# Mutating an antibody Fv against NrdH-redoxin

Target, NrdH-redoxin from Leucobacter: MHVDEGEAREPGTPAAELADYLPRPGSVTVFSAAWCGYCTALKAGLARAGTEVREVMIEEDPAAERIAIAANGGDWLIPTVVFSDGSIRVNPGVRGVSERLQQIDDGV

Starting binder, with heavy (HC) and light (LC) chains each numbered sequentially: VH: EVQLVESGGGLVQPGGSLRLSCAASGFTFSSSYMNWVRQAPGKGLEWVSYISISGGLTYYADSVKGRFTISRDNAKNSLYLQMNSLRAEDTAVYYCARRTPLKRGPGHGPTIDYWGQGTLVTVSS VL: DIVMTQSPLSLPVTPGEPASISCRSSQSLVNNNGNNLLDWYLQKPGQSPQLLIYLADTRASGVPDRFSGSGSGTDFTLKISRVEAEDVGVYYCMQNRLPLTFGQGTRLEIK

Structure prediction before any mutation:
């Protein structure tokens, strides 16, 4: 698939800001909030699986909040997980994270 | 007791400016998402603007984008709406509205759960 | 923007009888967690709106159990099992994705 060249044309677009949150391969960035029980459970489950997590609290990070809202179609649903290839999964659970990490490792 | 008290409404000419304030008490203002919602006389509700907890992320309805600016001062428990280039169609009661994560299972976002009493803005020649 | 359409727009009801209000969205309101992002508000005469139902079916604190919400996807219903005089006002549905949008309102009146 050809991806049109797309640079950030306006301040604060999700595409322009995602680069700052890209984790290294095999790890993930999790957009989270203090009010989010699924985020707490995901972090605990990933720790048990040996997956490195960078947790970003959307209450304190406007760019992360904007990315999460865009990925959810205007909703604040978290956890929102960012992978090394720039792919995003919303509320994937530990299994969903592990499966996506394997897919990336396999080149898909 | 949660209270949201709007002020700053009044009569203004088309093209004019007005600044609305909302004083919050009875809850932790600095932990709440905030909105402005308006209601033209005899009409329904229209969402106007959103501001994040920190104040660093804002969204606007297309009808006000570029003319209105939402802001907050968490130290003063206050929400603001700066309205510029006002038009007759901006005539409405403006409500300050709190948006809070309500507990019903994890992973769902905030809902507007409390509204102030409103302040009337009239834009007329 | 997601367009919210309410029916009926005017609803005269005899006290003690049930009432039903429909709300339809132009797009699915189901989020990635399976929740319906649809809230209901009541604006009593001379008052500001108050939350009745959130997530389509969950009563807000202090709301009597004669109010119930149901529906999924694009089609939602608010029911009042036995209308009382204090239920008079305008009922709004709201979809809770940015940009937030409201239905036109349903005016409930005692006949």
């Amino acid at each position: 698939m050809h991806v049109d060249e797309g640079e950030a044309r306006e301040p604060g677009t999700p595409a322009a800001e995602l680069a700052d949150y890209l984790p290294r391969p095999g790890s993930v960035t999790v957009f989270s909030a203090a009010w989010c029980g699924y985020c707490t459970a995901l972090k605990a489950g990933l720790a048990r699986a040996g997956t490195e997590v960078r947790e970003v609290m959307i209450e304190e990070d406007p760019a992360a909040e904007r990315i999460a809202i865009a990925a959810n179609g205007g909703d604040w649903l978290i956890p929102t997980v960012v992978f090394s290839d720039g792919s995003i999964r919303v509320n994937p659970g530990v299994r969903g994270v592990s499966e996506r990490l394997q897919q990336i490792d396999d080149g898909v | 007791e949660v209270q949201l008290v709007e002020s700053g409404g009044g009569l203004v000419q088309p093209g004019g400016s007005l600044r609305l304030s909302c004083a919050a008490s009875g809850f932790t203002f600095s932990s709440s998402y905030m909105n402005w919602v308006r209601q033209a006389p005899g009409k329904g509700l229209e969402w106007v603007s959103y501001i994040s907890i920190s104040g660093g992320l804002t969204y606007y309805a297309d009808s006000v984008k570029g003319r209105f600016t939402i802001s907050r001062d968490n130290a003063k428990n206050s929400l603001y709406l700066q309205m510029n280039s006002l038009r007759a169609e901006d005539t409405a009661v403006y409500y300050c509205a709190r948006r809070t994560p309500l507990k019903r299972g994890p992973g769902h976002g905030p809902t507007i759960d409390y509204w102030g009493q409103g302040t009337l803005v009239t834009v007329s020649s | 923007d997601i367009v919210m359409t309410q029916s009926p727009l005017s609803l005269p009801v005899t006290p003690g009888e049930p009432a039903s209000i429909s709300c339809r969205s132009s797009q699915s309101l189901v989020n990635n967690n399976g929740n319906n992002l649809l809230d209901w508000y009541l604006q009593k005469p001379g008052q500001s709106p108050q939350l009745l139902i959130y997530l389509a079916d969950t009563r807000a604190s202090g709301v009597p159990d004669r109010f119930s919400g149901s529906g999924s996807g694009t089609d939602f219903t608010l029911k009042i099992s036995r209308v009382e005089a204090e239920d008079v006002g305008v009922y709004y549905c709201m979809q809770n994705r940015l940009p937030l949008t409201f239905g036109q309102g349903t005016r409930l009146e005692i006949k």

All structures and binding changes here are computed predictions, not laboratory measurements.

## Step 1

Q: HC Gly107, in CDR-H3, grazes target Tyr38, Leu77 and Ile78. Is G107L affinity-enhancing, affinity-reducing or neutral?

A: Neutral, as predicted. The pose shifts, the leucine only brushes Tyr38, and LC Leu98 loses its packing against target Trp76. The added bulk apparently finds little to grip. The starting design remains the current lead.

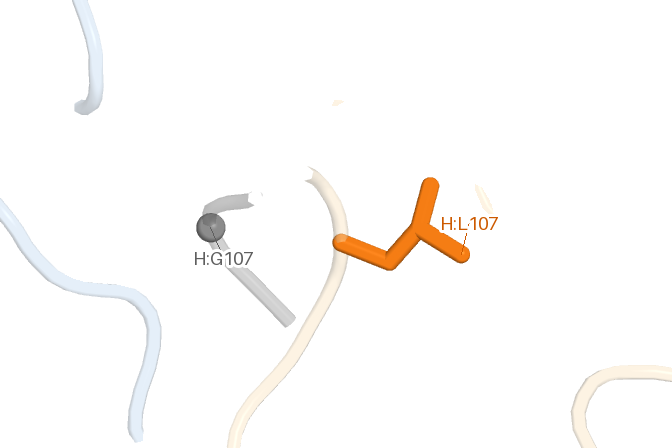
HC G107L, with the old side chain gray and the new one orange; target residues, blue in other close-ups, are too distant to appear. In every panel, a dashed line is a polar contact in that particular model; a bond that most other predictions lack is treated as absent in the text.

## Step 2

Q: In CDR-L1, LC Asn31 hydrogen-bonds to target Asp75, and LC Leu37 packs against it. Is N31D with L37Q a gain-of-affinity pair?

A: No, predicted affinity falls sharply, and no reliable pose emerges. Aspartate may repel Asp75, while glutamine may pack less well, but their effects cannot be separated.

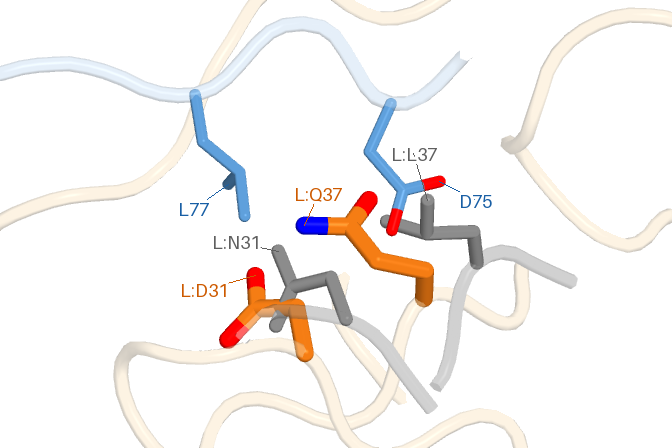
LC N31D and L37Q with target Asp75 and Leu77.

## Step 3

Q: HC Arg99, in CDR-H3, lies against target Trp76. How does R99N compare with the current lead?

A: It is predicted to underperform. Asparagine hardly reaches Trp76, although HC Tyr59 gains contact with target Ile69. A short polar side chain probably covers too little of the indole ring.

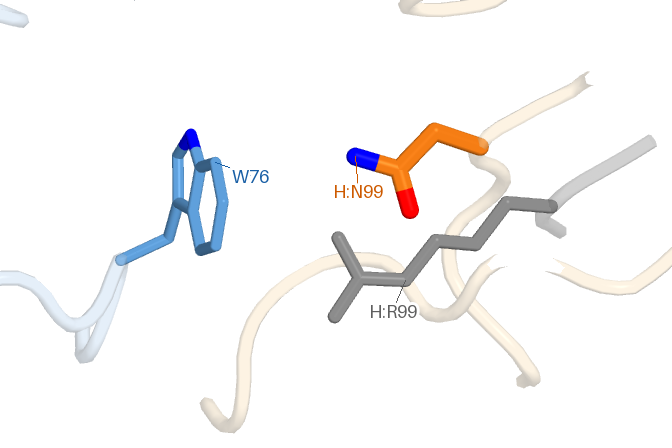
HC R99N with target Trp76.

## Step 4

Q: HC Tyr50, in CDR-H2, hydrogen-bonds to target Glu65 and Trp76 and packs against the latter. Should Y50R be considered a downgrade?

A: Yes, a large predicted downgrade, with no dependable pose. Arginine could pair with glutamate in principle, but likely cannot replace a rigid ring whose hydroxyl is placed for hydrogen bonding.

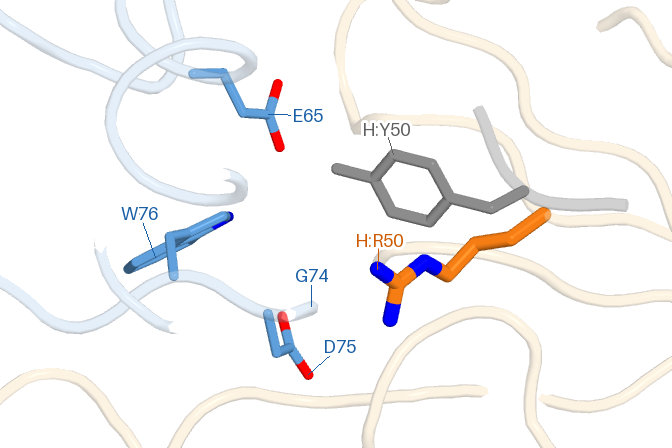
HC Y50R with target Glu65, Gly74, Asp75 and Trp76.

## Step 5

Q: HC Tyr33, in CDR-H1, and HC Arg99 both rest against target Trp76. Where does Y33R with R99F stand relative to the current lead?

A: Ahead in predicted binding, so both mutations carry forward. Both new residues pack against Trp76, and HC Arg33 forms salt bridges with target Glu59 and Glu65. HC Tyr59 gains contact with target Ile69, HC Leu102 replaces HC Pro101 against target Trp35, and LC Asn32 loses its hydrogen bond to target Asn72. Charge pairing or aromatic packing could explain the gain; this step cannot tell which.

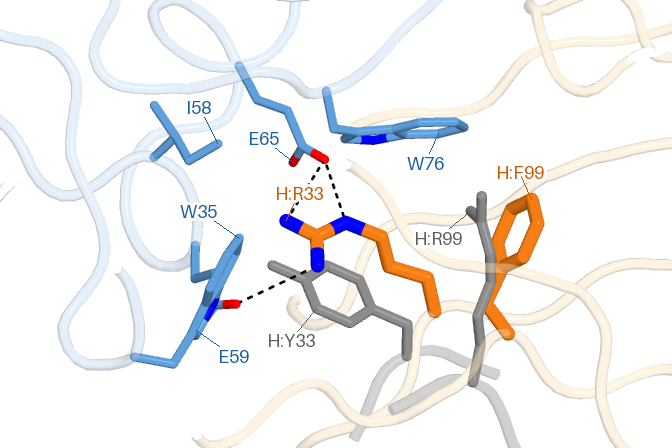
HC Y33R and R99F with target Trp35, Glu59, Glu65 and Trp76.

## Step 6

Q: HC Leu57, in CDR-H2, sits against the target's helical Glu65 and Arg66. Is binding worse or better with L57Q?

A: Much worse in the model, which cannot place the binder confidently. Leucine probably covers the nonpolar stems of these charged residues, a job that suits glutamine poorly.

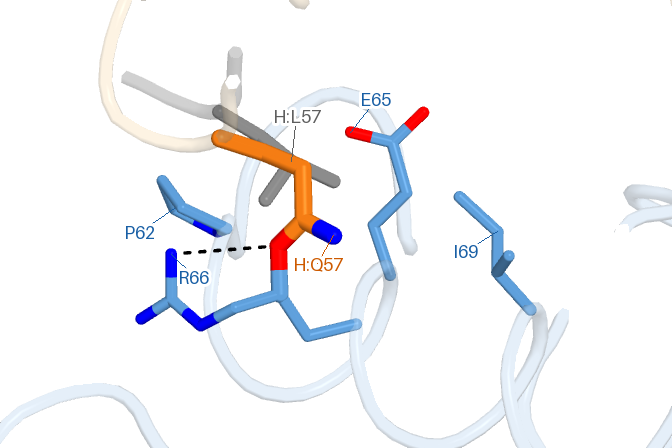
HC L57Q with target Pro62, Glu65, Arg66 and Ile69.

## Step 7

Q: HC Tyr59, in CDR-H2, packs against target Ile69. How would you classify Y59K?

A: Strongly affinity-reducing, by prediction, with no reliable pose. Lysine likely makes a poor partner for hydrophobic Ile69 and may also be repelled by nearby target Arg66.

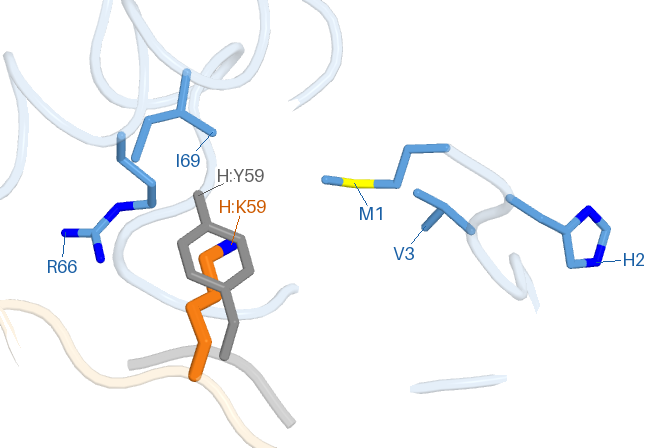
HC Y59K with target Val3, Arg66 and Ile69.

## Step 8

Q: HC Gly109, in CDR-H3, skims target Asp75 and Trp76. Is G109Y a gain-of-affinity substitution?

A: Yes, predicted affinity improves, and this becomes the current lead. The tyrosine only grazes target Tyr38 and Leu77, but the pose shifts. HC Pro101 displaces HC Leu102 at target Trp35, HC His108 hydrogen-bonds to that residue's backbone, and HC Pro106 packs against target Gly37. Hydrogen bonds from LC Asn31 to target Asp75 and LC Arg97 to the target Asn72 backbone disappear. The benefit may be indirect, through a reseated loop.

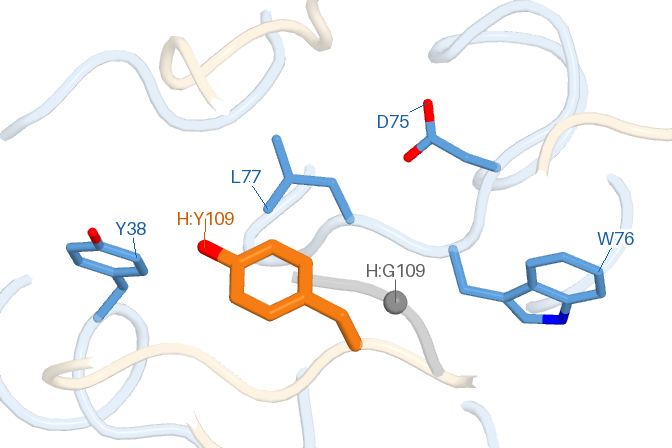
HC G109Y with target Tyr38, Asp75, Trp76 and Leu77.

## Step 9

Q: HC Pro106, in CDR-H3, packs against target Gly37 and Tyr38 and shares a backbone hydrogen bond with Gly37. How does P106Y compare with the current lead?

A: It is predicted to roughly match it, and is not kept. Tyrosine makes the same contacts, suggesting that backbone placement matters more here than the side chain.

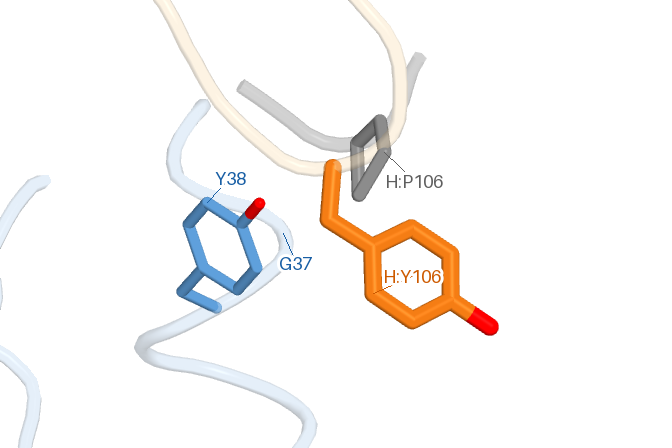
HC P106Y with target Gly37 and Tyr38.

## Step 10

Q: HC Arg33 forms salt bridges with target Glu59 and Glu65 and touches Trp76, while HC Gly107 grazes target Tyr38. Is R33T with G107V a downgrade?

A: Yes, a severe one in the prediction, leaving the pose uncertain. Threonine may be too short to reach the target, or branched valine may strain CDR-H3. Neither can be blamed alone.

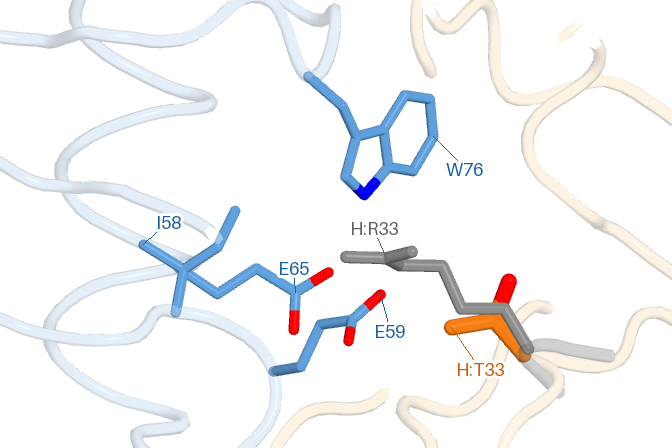
HC R33T, overlaid on the current lead's pose, with target Ile58, Glu59, Glu65 and Trp76.

## Step 11

Q: LC Leu37 packs against target Asp75. Where does L37H stand relative to the current lead?

A: Behind it in predicted binding. Histidine keeps only a glancing contact with Asp75. Leucine's shape seems to fit here better than a polar ring, even beside an acid.

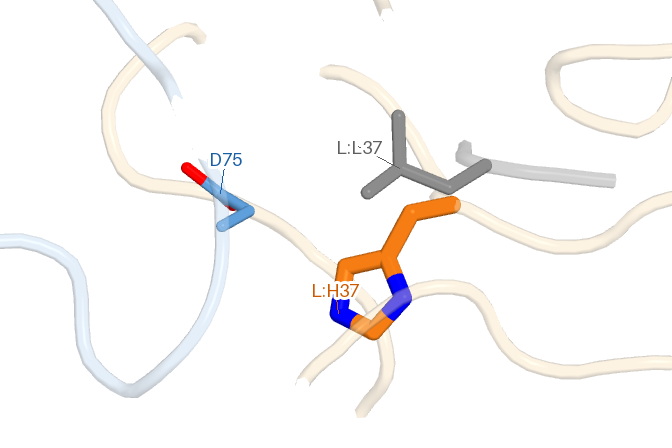
LC L37H with target Asp75.

## Step 12

Q: HC Arg33 still pairs with target Glu59 and Glu65 and rests on Trp76. Is binding worse or better with R33Y, which restores the starting residue?

A: Better, as modelled, making this the current lead. The salt bridges go, and the tyrosine now hydrogen-bonds to and packs against target Trp35. HC Pro110 also reaches Trp35 and HC Lys65 meets target Gly6, while HC Pro106 lets go of target Gly37. In this setting, engaging Trp35 appears worth more than exposed salt bridges. R99F may thus have driven step 5, though it is never tried alone.

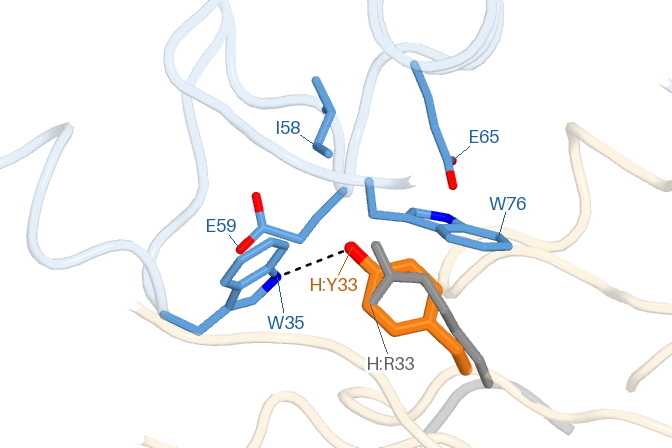
HC R33Y with target Trp35, Glu59, Glu65 and Trp76.

## Step 13

Q: HC Leu57 packs against target Pro62, Glu65 and Arg66, and LC Asn31 brushes target Asp75 and Leu77. How would you classify HC L57P with LC N31L?

A: Strongly affinity-reducing in the model, with no trustworthy pose. Proline could distort CDR-H2 and lose leucine's packing, while the new leucine puts a nonpolar group near Asp75. Either or both may be responsible.

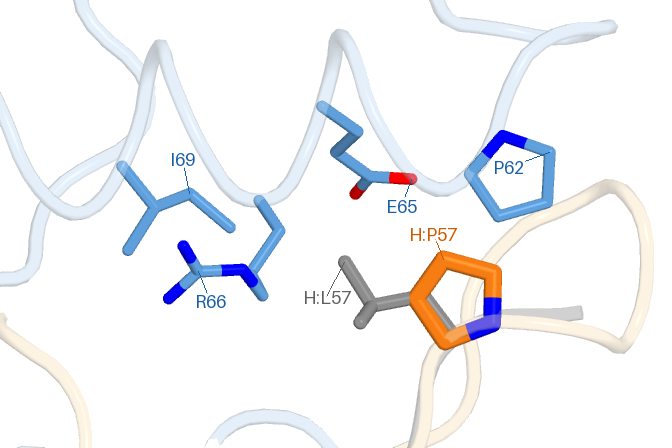
HC L57P, overlaid on the current lead's pose, with target Pro62, Glu65, Arg66 and Ile69.

## Step 14

Q: HC Thr58, in CDR-H2, grazes target Asp4. LC Asn32, in CDR-L1, hydrogen-bonds to target Asn72 and packs against Val90. Is HC T58S with LC N32W a gain-of-affinity pair?

A: No, it reduces predicted affinity. The serine makes no lasting contact, and HC Lys65 leaves target Gly6. The tryptophan keeps Val90 but hydrogen-bonds to the target Ala71 backbone instead of Asn72. That may be a poor trade, though the serine could also contribute.

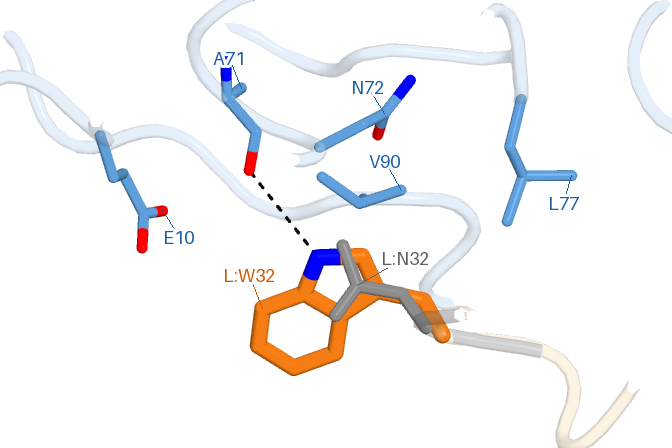
LC N32W with target Ala71, Asn72, Leu77 and Val90.

## Step 15

Q: LC Asn31 lightly touches target Asp75 and Leu77. How does N31Y compare with the current lead?

A: It is predicted to underperform badly, with no reliable pose. Asparagine's slight contacts do not explain so large a loss. It may shape CDR-L1 or occupy a space too tight for a ring.

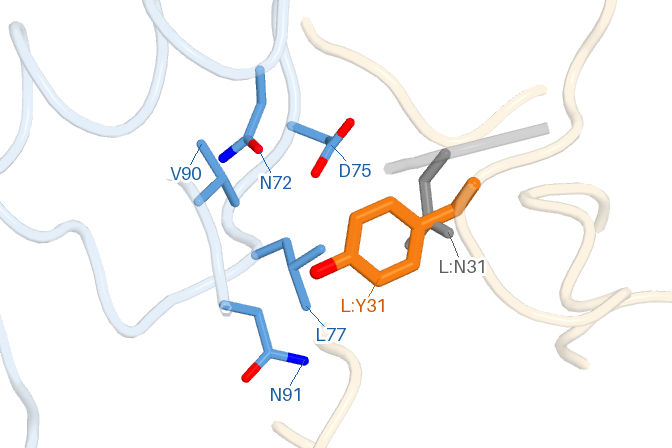
LC N31Y, overlaid on the current lead's pose, with target Asn72, Asp75, Leu77, Val90 and Asn91.

## Step 16

Q: HC Ser52, in CDR-H2, just brushes target Glu65. Should S52F be considered a downgrade?

A: Yes, a large predicted downgrade. Phenylalanine packs against target Ile58, Glu59, Pro62 and Glu65, but HC Tyr33 loses both interactions with target Trp35, and HC Lys65 loses target Gly6. The ring probably acts as a wedge, disturbing more valuable contacts.

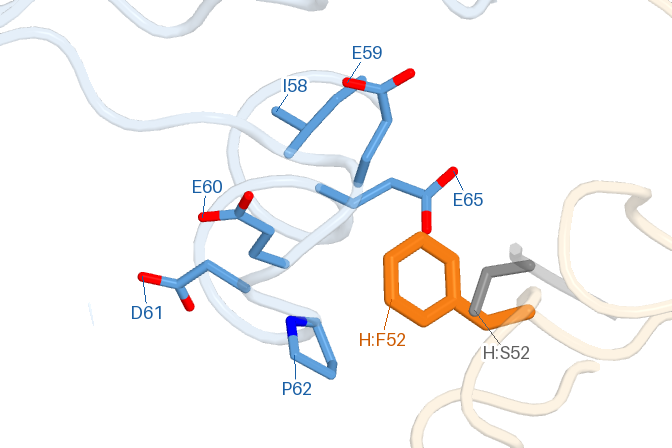
HC S52F with target Ile58, Glu59, Pro62 and Glu65.

## What the predictions favor

The best design comes from step 12 and differs from the start only by HC R99F and G109Y. It has a confidently modelled interface and is predicted to bind far better.

Final sequence: VH: EVQLVESGGGLVQPGGSLRLSCAASGFTFSSSYMNWVRQAPGKGLEWVSYISISGGLTYYADSVKGRFTISRDNAKNSLYLQMNSLRAEDTAVYYCARFTPLKRGPGHYPTIDYWGQGTLVTVSS VL: DIVMTQSPLSLPVTPGEPASISCRSSQSLVNNNGNNLLDWYLQKPGQSPQLLIYLADTRASGVPDRFSGSGSGTDFTLKISRVEAEDVGVYYCMQNRLPLTFGQGTRLEIK

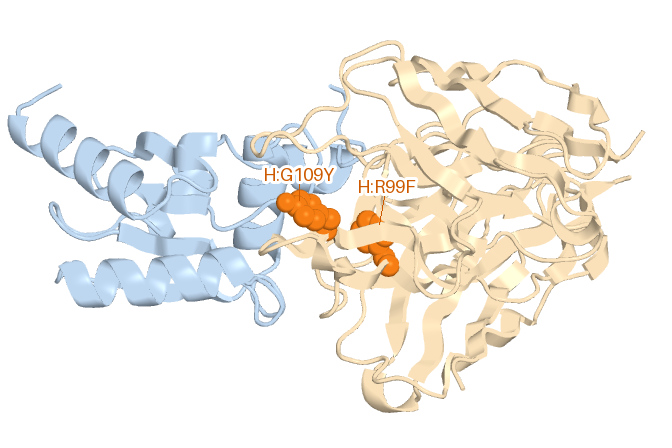
The final complex, with the target pale blue, the binder pale orange and the changed side chains as orange spheres.

The predictions favor surrounding the target's two interface tryptophans with rings. HC Tyr50, Phe99 and Pro110, along with LC Leu98, cover Trp76, while HC Tyr33, Pro101, His108 and Pro110 engage Trp35. Tyrosine at HC 109 seems to help by positioning CDR-H3.

Along the target helix bearing Glu65, Arg66 and Ile69, the model prefers leucine at HC 57 and tyrosines at HC 50 and 59. Near target Asp75, it prefers leucine at LC 37 and the small, neutral asparagine at LC 31. LC Asn32, Asn33 and Arg97 supply polar contacts to target Asn72, Asn91 and Asp75, respectively.

The changes to avoid, by these predictions, are positive charges at HC 50 or 59, polar replacements for HC Leu57 or LC Leu37, a short polar residue at HC 99, and bulky rings at HC 52 or LC 31. Tyrosine at HC 106 and leucine at HC 107 appear tolerated but offer no predicted gain.